Side-chain choices for a minibinder against kynurenine formamidase

The binder covers a surface of bacterial kynurenine formamidase built mostly from loops and helices. Nonpolar side chains, including a tyrosine, a leucine, a proline and a methionine, lie there among acidic residues and exposed backbone.

Target sequence: MRIYDISVPIRSRTPVYPGDPPISIETWMALARGDVANVSQLRFGAHTGTHVDAPAHFISDGMKAEDLPLEALIGEAVVVEVPEEERAIEVSFLEKQDLPRYGRILFRTRNSSWWKNGTDRFREDYVYLTPEAARALVERGTLLVGIDYLSIEGYGSTDFPTHKILLNNGVVIVEGLNLSEVPGGIYELVCLPLLIAEGAGDGAPARAVLIERARSE

The starting minibinder, 91 residues long: LKEQFPLAVQGEEYLRKAKRIRANARDGEGLILAIQFLNVALMNYNLFKRVEREYDSMSEEEREEAEARLREYEAKIERLLEELERREREQ

Computed backbone of the complex, before any changes:
């Protein structure tokens, strides 16, 4: 059994989507200061690093993160390798893939190289999913879609059609994945968002892993 | 409020049914349908609770929009229930 940690480290310098809350990781108590323990205080947005989006993120009265079905967040997933030259994941690309119906689909794009190299700045030229491709995934009964950057939506969008198509149809969105070390193939996904049960319920940070099945030898 | 938004009265029942259907899902198709049903059931329920809480501060236009939205949710709920029943008969 092999486990890939596909999560992005959360540091003060980890990029955030423009306009989102900044990351603050502060020492509340420190042994070095003579306190009895080390205690940290964390302040950052619900959409920091590896995180899930809930329908409430873009849909008035939508499902909140605390109500996201674990059954969609845990199970067989396919990692789809997107060629480095692709700037967007379009319907034409999906039509060439042998995608499962009713599956969990994680897109490994050139975005993952930015996480591997430890970039400190937000990249506007990230690979994203087009609205038409999102609709195609919905039509396949897709349970979950994952992308290896902070947004699945094309940068500069004002109405966020990719998010709305997915979220209105009950598709779980996972953003901020680091798939740089993960070959394309089939894995067991475990994606566990923090159970934040107050506020808008728009999303939650998560630890995400892929488990390689022993029979794949 | 009940007379103004009669479809919303069913919201708690839809939500309870959705949770039951999700718990009984046995395959990928059943699971996505259950999740879609839960999603719309929650939208319906949440909208009703917001209207219940904020009715006195809503304009007539806002009240009309809320009713139209509840009708849209009910129509989607009905279509999903028909599909779930179809699957059940085929099992």
């Amino acid at each position: 059994m092999r486990i890939y940690d596909i999560s992005v480290p959360i540091r003060s310098r980890t990029p955030v989507y423009p306009g989102d809350p900044p990351i603050s990781i502060e020492t509340w108590m420190a042994l070095a200061r003579g306190d009895v323990a080390n205690v940290s205080q964390l302040r950052f947005g619900a959409h920091t690093g590896t995180h899930v989006d809930a329908p409430a993120h873009f849909i008035s009265d939508g499902m909140k993160a605390e109500d996201l079905p674990l059954e969609a967040l845990i199970g067989e997933a396919v990692v789809v390798e997107v060629p480095e030259e692709e700037r967007a994941i379009e319907v034409s690309f999906l039509e060439k893939q042998d995608l499962p119906r009713y599956g969990r689909i994680l897109f490994r794009t050139r975005n993952s190289s930015w996480w591997k190299n430890g970039t400190d700045r937000f990249r506007e030229d990230y690979v994203y999913l087009t609205p038409e491709a999102a609709r195609a995934l919905v039509e396949r009964g897709t349970l979950l879609v994952g992308i290896d950057y902070l947004s699945i939506e094309g940068y500069g969008s004002t109405d966020f059609p990719t998010h709305k198509i997915l979220l209105n149809n009950g598709v779980v969105i996972v953003e901020g994945l680091n798939l740089s070390e993960v070959p394309g193939g089939i894995y067991e996904l475990v994606c566990l968002p923090l159970l934040i049960a107050e506020g808008a319920g728009d999303g939650a940070p998560a630890r995400a892993v892929l488990i390689e099945r022993a029979r794949s030898e | 409020l009940k007379e103004q938004f009669p479809l919303a009265v069913q919201g708690e029942e839809y939500l309870r049914k959705a949770k039951r259907i999700r718990a009984n899902a046995r395959d990928g198709e059943g699971l996505i349908l259950a999740i879609q049903f839960l999603n719309v059931a929650l939208m319906n329920y949440n909208l009703f609770k917001r209207v219940e809480r904020e009715y006195d501060s809503m304009s007539e236009e806002e009240r009309e929009e809320a009713e139209a939205r509840l009708r849209e949710y009910e129509a989607k709920i009905e279509r999903l229930l028909e599909e779930l029943e179809r699957r059940e008969r085929e099992q």

All structures and binding outcomes here are computed rather than measured. Each variant is made from the best design so far and compared with it. Among the residues discussed, those numbered up to 50 are the binder's, and the higher numbers are the target's.

1. By the model's reckoning, the G11F plus M43K variant binds far more weakly than the starting design. G11, in the first helix, has no regular target contact, while M43, in the second, rests against target I59. Lysine puts a charge beside that nonpolar partner, and phenylalanine may crowd the binder's own fold. The variant cannot be placed reliably on the target, and either change could be responsible.

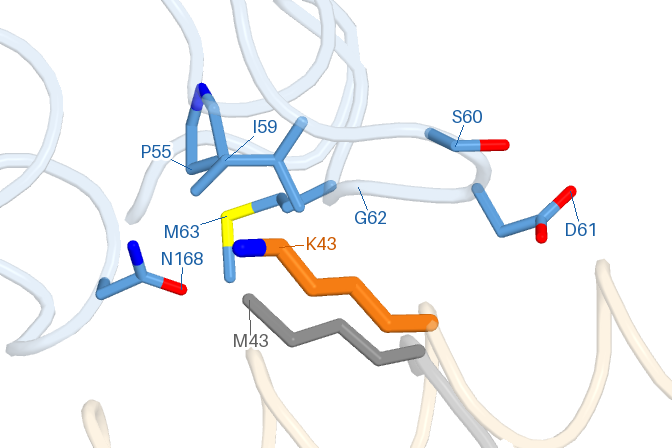
M43K overlaid on the earlier pose near target I59 and M63, with the old side chain gray, the new one orange and target residues blue. The close-ups each come from a single predicted structure, whose polar contacts are dashed; the discussion ignores those that don't recur across predictions.

2. With Q36T and N46L, predicted binding goes down sharply. Both original amides hydrogen-bond to target backbone, Q36 at N169 and N46 at D61 and G62. No dependable pose emerges, but threonine is probably too short to reach, and leucine's side chain cannot form such bonds. Their separate costs are unknown.

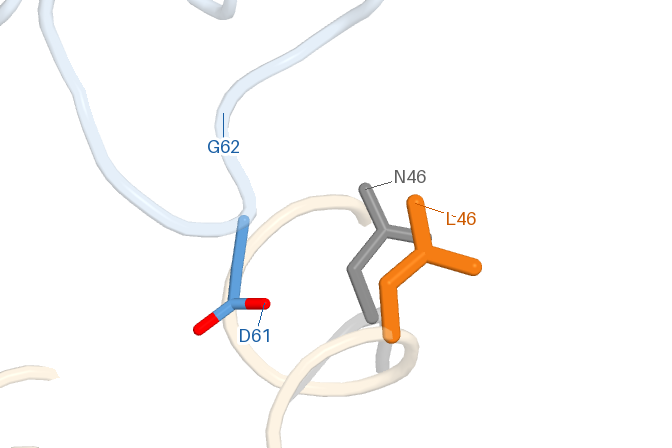
N46L overlaid on the earlier pose beside target D61 and G62.

3. Against the best design so far, N39V ranks far lower for predicted binding. N39 lies against target M63 and G170 and hydrogen-bonds to the backbone of L167 and N168. Valine has no polar side-chain group, and its branching suits helices poorly, so either property could explain the drop. Its position in the complex is uncertain.

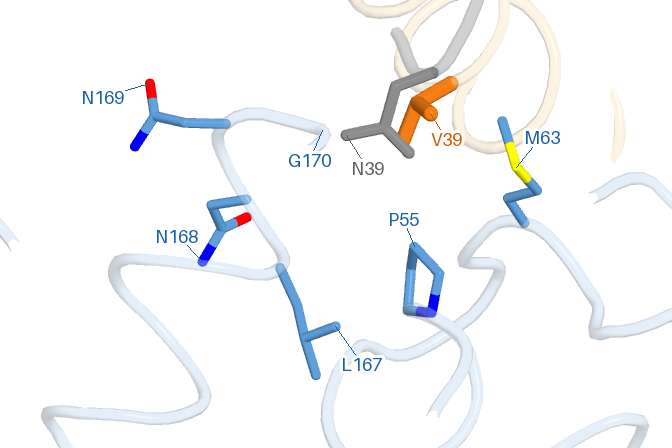
N39V on the earlier pose, among target M63, L167, N168 and G170.

4. The model makes A23R a much weaker binder. A23, in the first helix, has no lasting target contact, and the variant has no trustworthy pose, so contacts do not explain this. A long, charged arginine may simply not fit where alanine does.

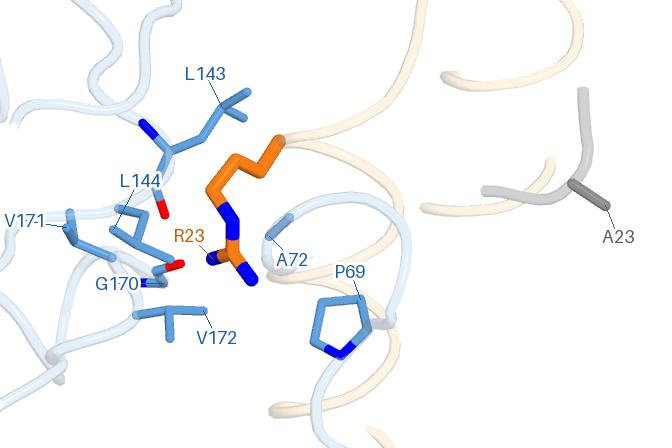
A23R on the earlier pose, with target P69, A72, L143 and V172.

5. For L47Y, predicted binding goes down. L47, in the second helix, leans on target D61, which binder N46 and R50 also engage. A larger aromatic ring might disturb that cluster, though the modelled placement is too uncertain to show it.

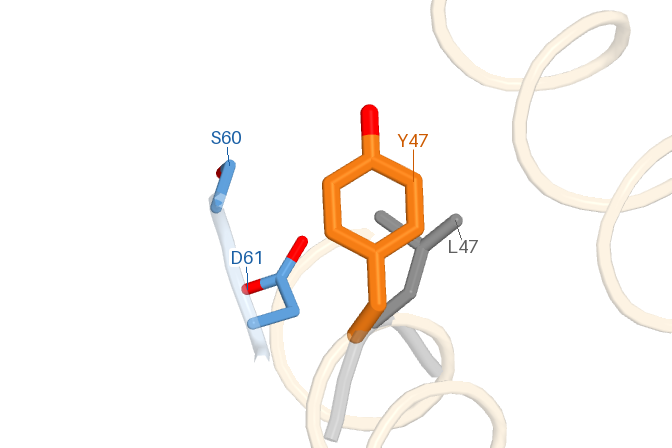
L47Y overlaid on the earlier pose next to target S60 and D61.

6. Compared with the best design so far, I35M ranks lower in computed binding. I35 sits against target P69 and G170. Methionine is also nonpolar, but longer and more flexible, which suggests that a compact shape matters here. Its own contacts cannot be assigned with confidence.

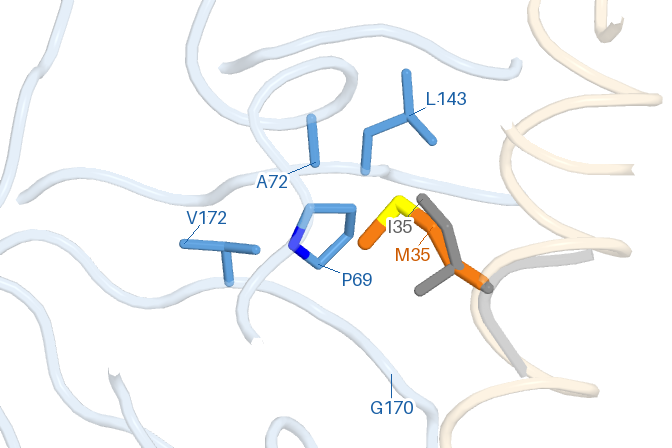
I35M with target P69, A72, L143 and G170.

7. R22N with I32S gives a far weaker binder in the model, with no reliable pose. R22 forms a salt bridge with target E71, while I32 covers Y102, G141 and L143. Asparagine removes the charge, and serine offers little to cover that largely nonpolar patch. This pair alone cannot tell us which loss matters more.

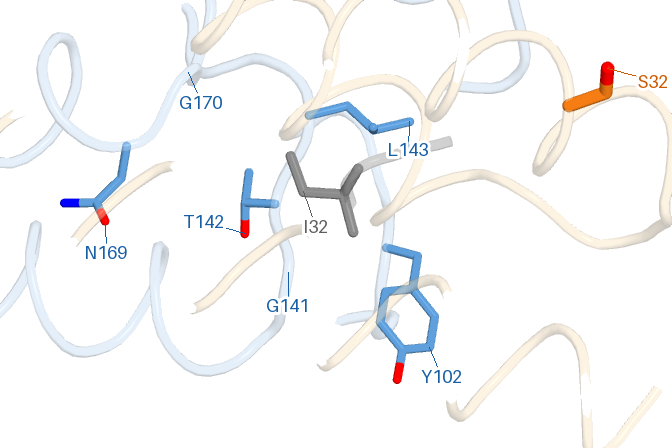
I32S on the earlier pose, facing target Y102, G141 and L143.

8. With G28S, expected binding falls steeply. G28, in the second helix, only grazes target Y102. The variant's pose is unresolved, but one reading is that glycine allows a close approach that even serine obstructs.

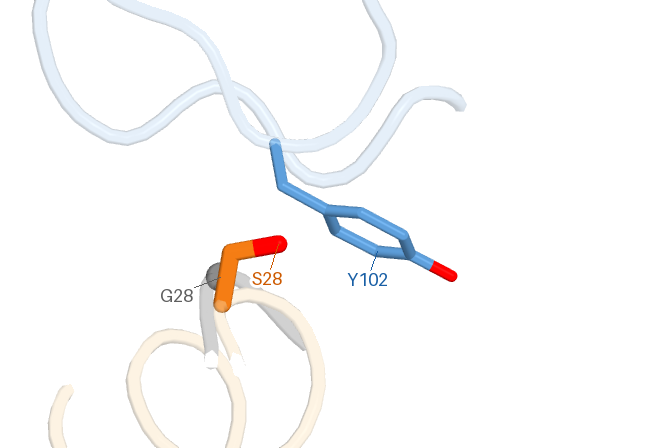
G28S overlaid on the earlier pose beside target Y102.

9. Set against the best design so far, G28V ranks far lower for predicted binding, again without a settled pose. A polar and a nonpolar replacement both fare badly near target Y102, pointing to limited room or a need for glycine's backbone freedom. The starting design remains the best so far.

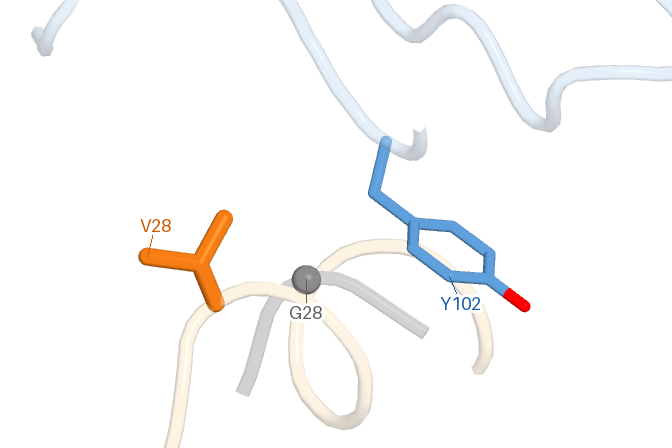
G28V beside target Y102.

10. By the model's reckoning, I32W is a stronger binder. Tryptophan meets the same target residues as isoleucine, Y102, G141 and L143, and its broad ring probably covers them more fully. That apparently outweighs losses elsewhere: binder I35 and N39 lose contact with G170, and N39 gives up its hydrogen bond to the L167 backbone. W32 is carried forward.

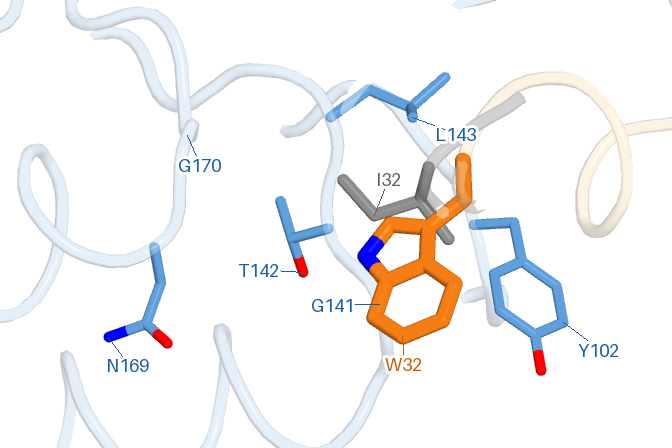
I32W against target Y102, G141 and L143.

11. For E29W plus W32M, predicted binding goes down a long way. Position 29 still touches target Y102, and M32 keeps the tryptophan's partners. Binder I35 gains contact with A72, and N39 with M63 and G170, but Q36 loses its hydrogen bond to the N169 backbone. Thinner coverage at 32 is a plausible cause, though the new bulk at 29 could also contribute.

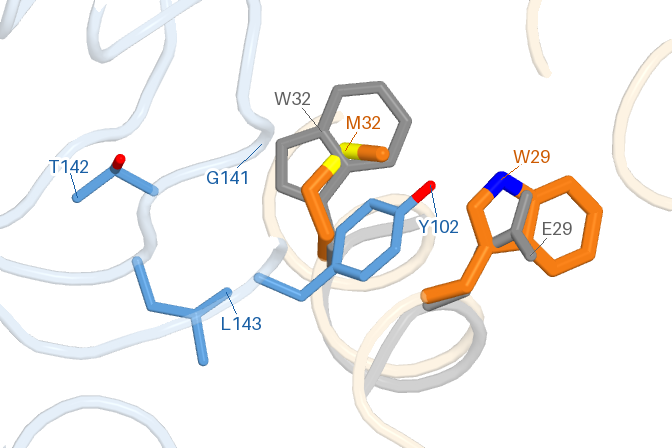
W32M and E29W with target Y102, G141 and L143.

12. Relative to the best design so far, I35H ranks lower for modelled binding. Histidine keeps the contact with target P69 and adds A72, while binder L42 loses touch with D67. A polar ring probably suits this nonpolar spot poorly. Together with I35M, this suggests that isoleucine's shape and chemistry both count.

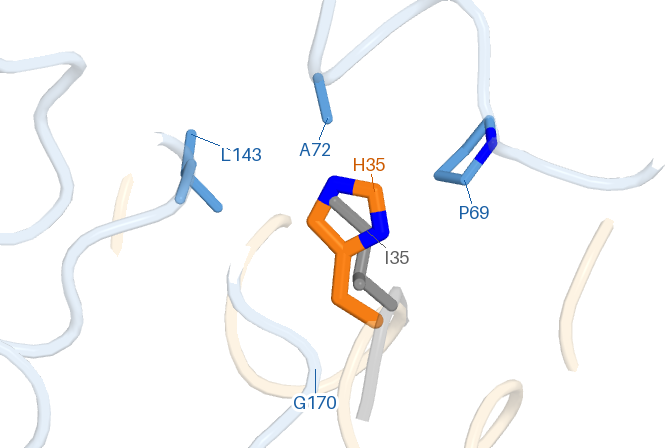
I35H near target P69 and A72.

13. The model rates R22I a stronger binder. In the best design so far, arginine lies against target P69 and E71 and forms a salt bridge with the latter. Isoleucine keeps both neighbours without the charge pair, while binder L38 gains P69 and N39 regains G170. An exposed salt bridge competes with water, so snug nonpolar packing may be worth more. I22 is kept alongside W32.

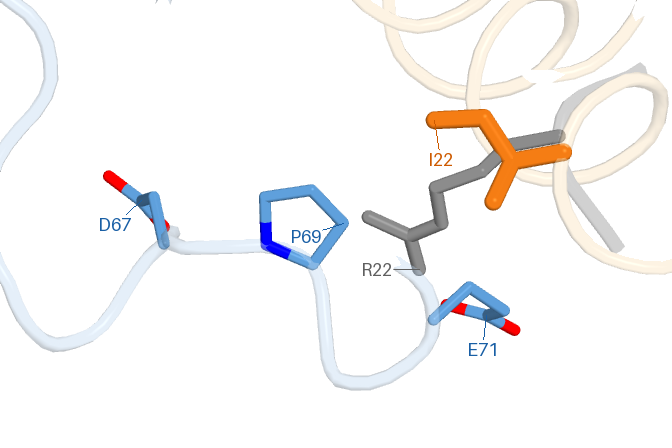
R22I with target D67, P69 and E71.

14. With L31I and N46G, computed binding goes down. I31 keeps leucine's partners, target E71 and L143, but G46 hardly reaches D61 and loses the hydrogen bond to its backbone. Binder L47 also loses D61 and L38 loses P69, although N39 gains a hydrogen bond to the N168 backbone. Glycine, which also tends to loosen helices, is the likelier cause, but neither change is tested alone.

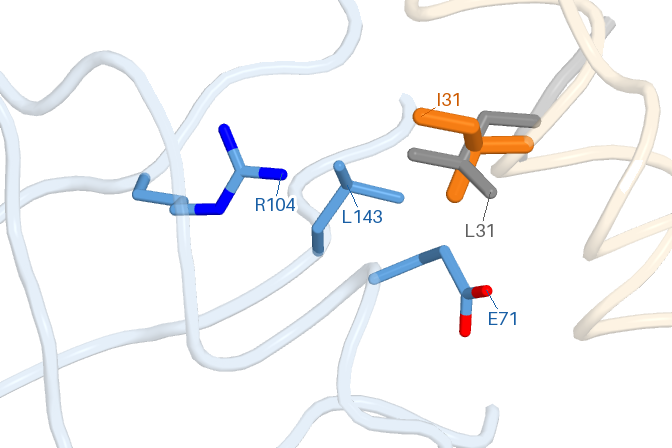
L31I among target E71, R104 and L143.

15. Benchmarked against the best design so far, Y14L plus I22M ranks about equally for predicted binding. Position 14 makes no consistent target contact with either side chain. M22 holds target P69 but loses E71, and binder N39 gains the N168 backbone bond. Position 22 seems to tolerate another nonpolar residue, unless the two changes offset each other. Neither is kept.

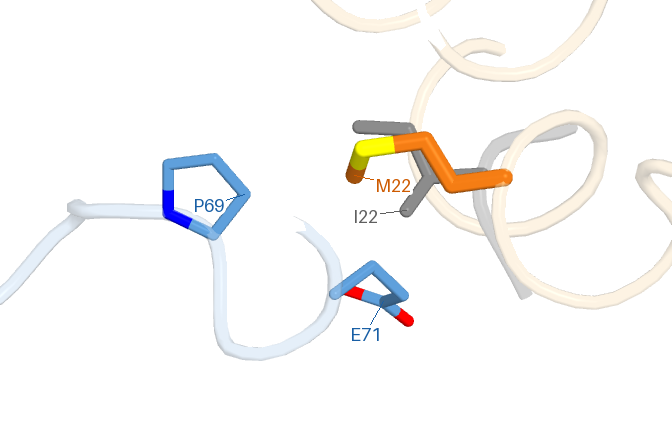
I22M beside target P69 and E71.

16. L15K with L42F is, in the model, a stronger binder. Neither leucine nor lysine at 15 holds a steady target contact. L42 touches only target M63, whereas F42 reaches D67 as well, and binder N39 gains its bond to the N168 backbone. Aromatic rings pack well against methionine, making F42 the more visible explanation, but K15 could help through the binder's own fold. Both are kept.

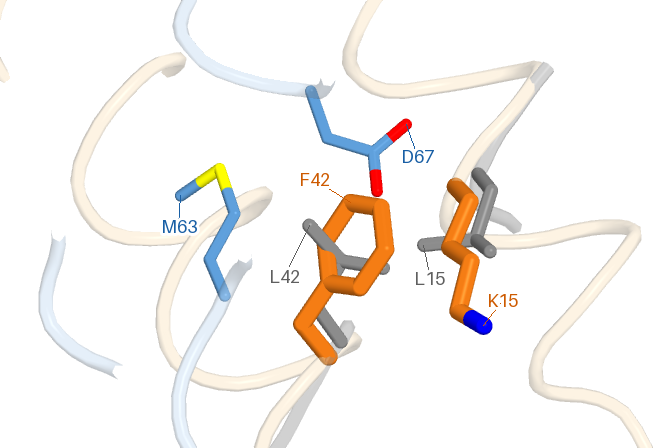
L42F and L15K, with target M63 and D67.

The best design overall carries L15K, R22I, I32W and L42F. It is predicted to bind far better than the start, and its interface is modelled with confidence.

Final sequence: LKEQFPLAVQGEEYKRKAKRIIANARDGEGLWLAIQFLNVAFMNYNLFKRVEREYDSMSEEEREEAEARLREYEAKIERLLEELERREREQ

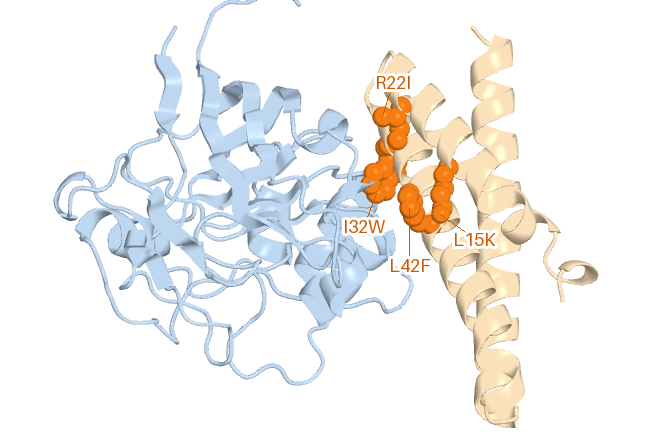
The whole final complex, with the target pale blue, the binder pale orange and side chains that differ from the start as orange spheres.

The predictions favor a binder whose second helix carries most of the interface. Its nonpolar face does best with a broad aromatic at 32 over target Y102, G141 and L143, and a compact isoleucine at 35 against P69 and A72. Phenylalanine at 42 fits over M63 and D67, though it is only tested together with K15. Binder L31 and L38 fill out this face, and from the first helix a nonpolar residue at 22 is preferred to arginine and its salt bridge.

Around that packing, the predictions favor keeping the amides that reach target backbone: Q36 to N169, N39 to N168 and N46 to D61. The evidence is most direct for N39, the only one changed alone. Binder L47 and the positively charged R50 complete the contacts with D61. The changes to avoid are adding a side chain at G28, putting arginine at 23 or tyrosine at 47, using a flexible or polar replacement at 35, and trading those amides for side chains that cannot make the same hydrogen bonds.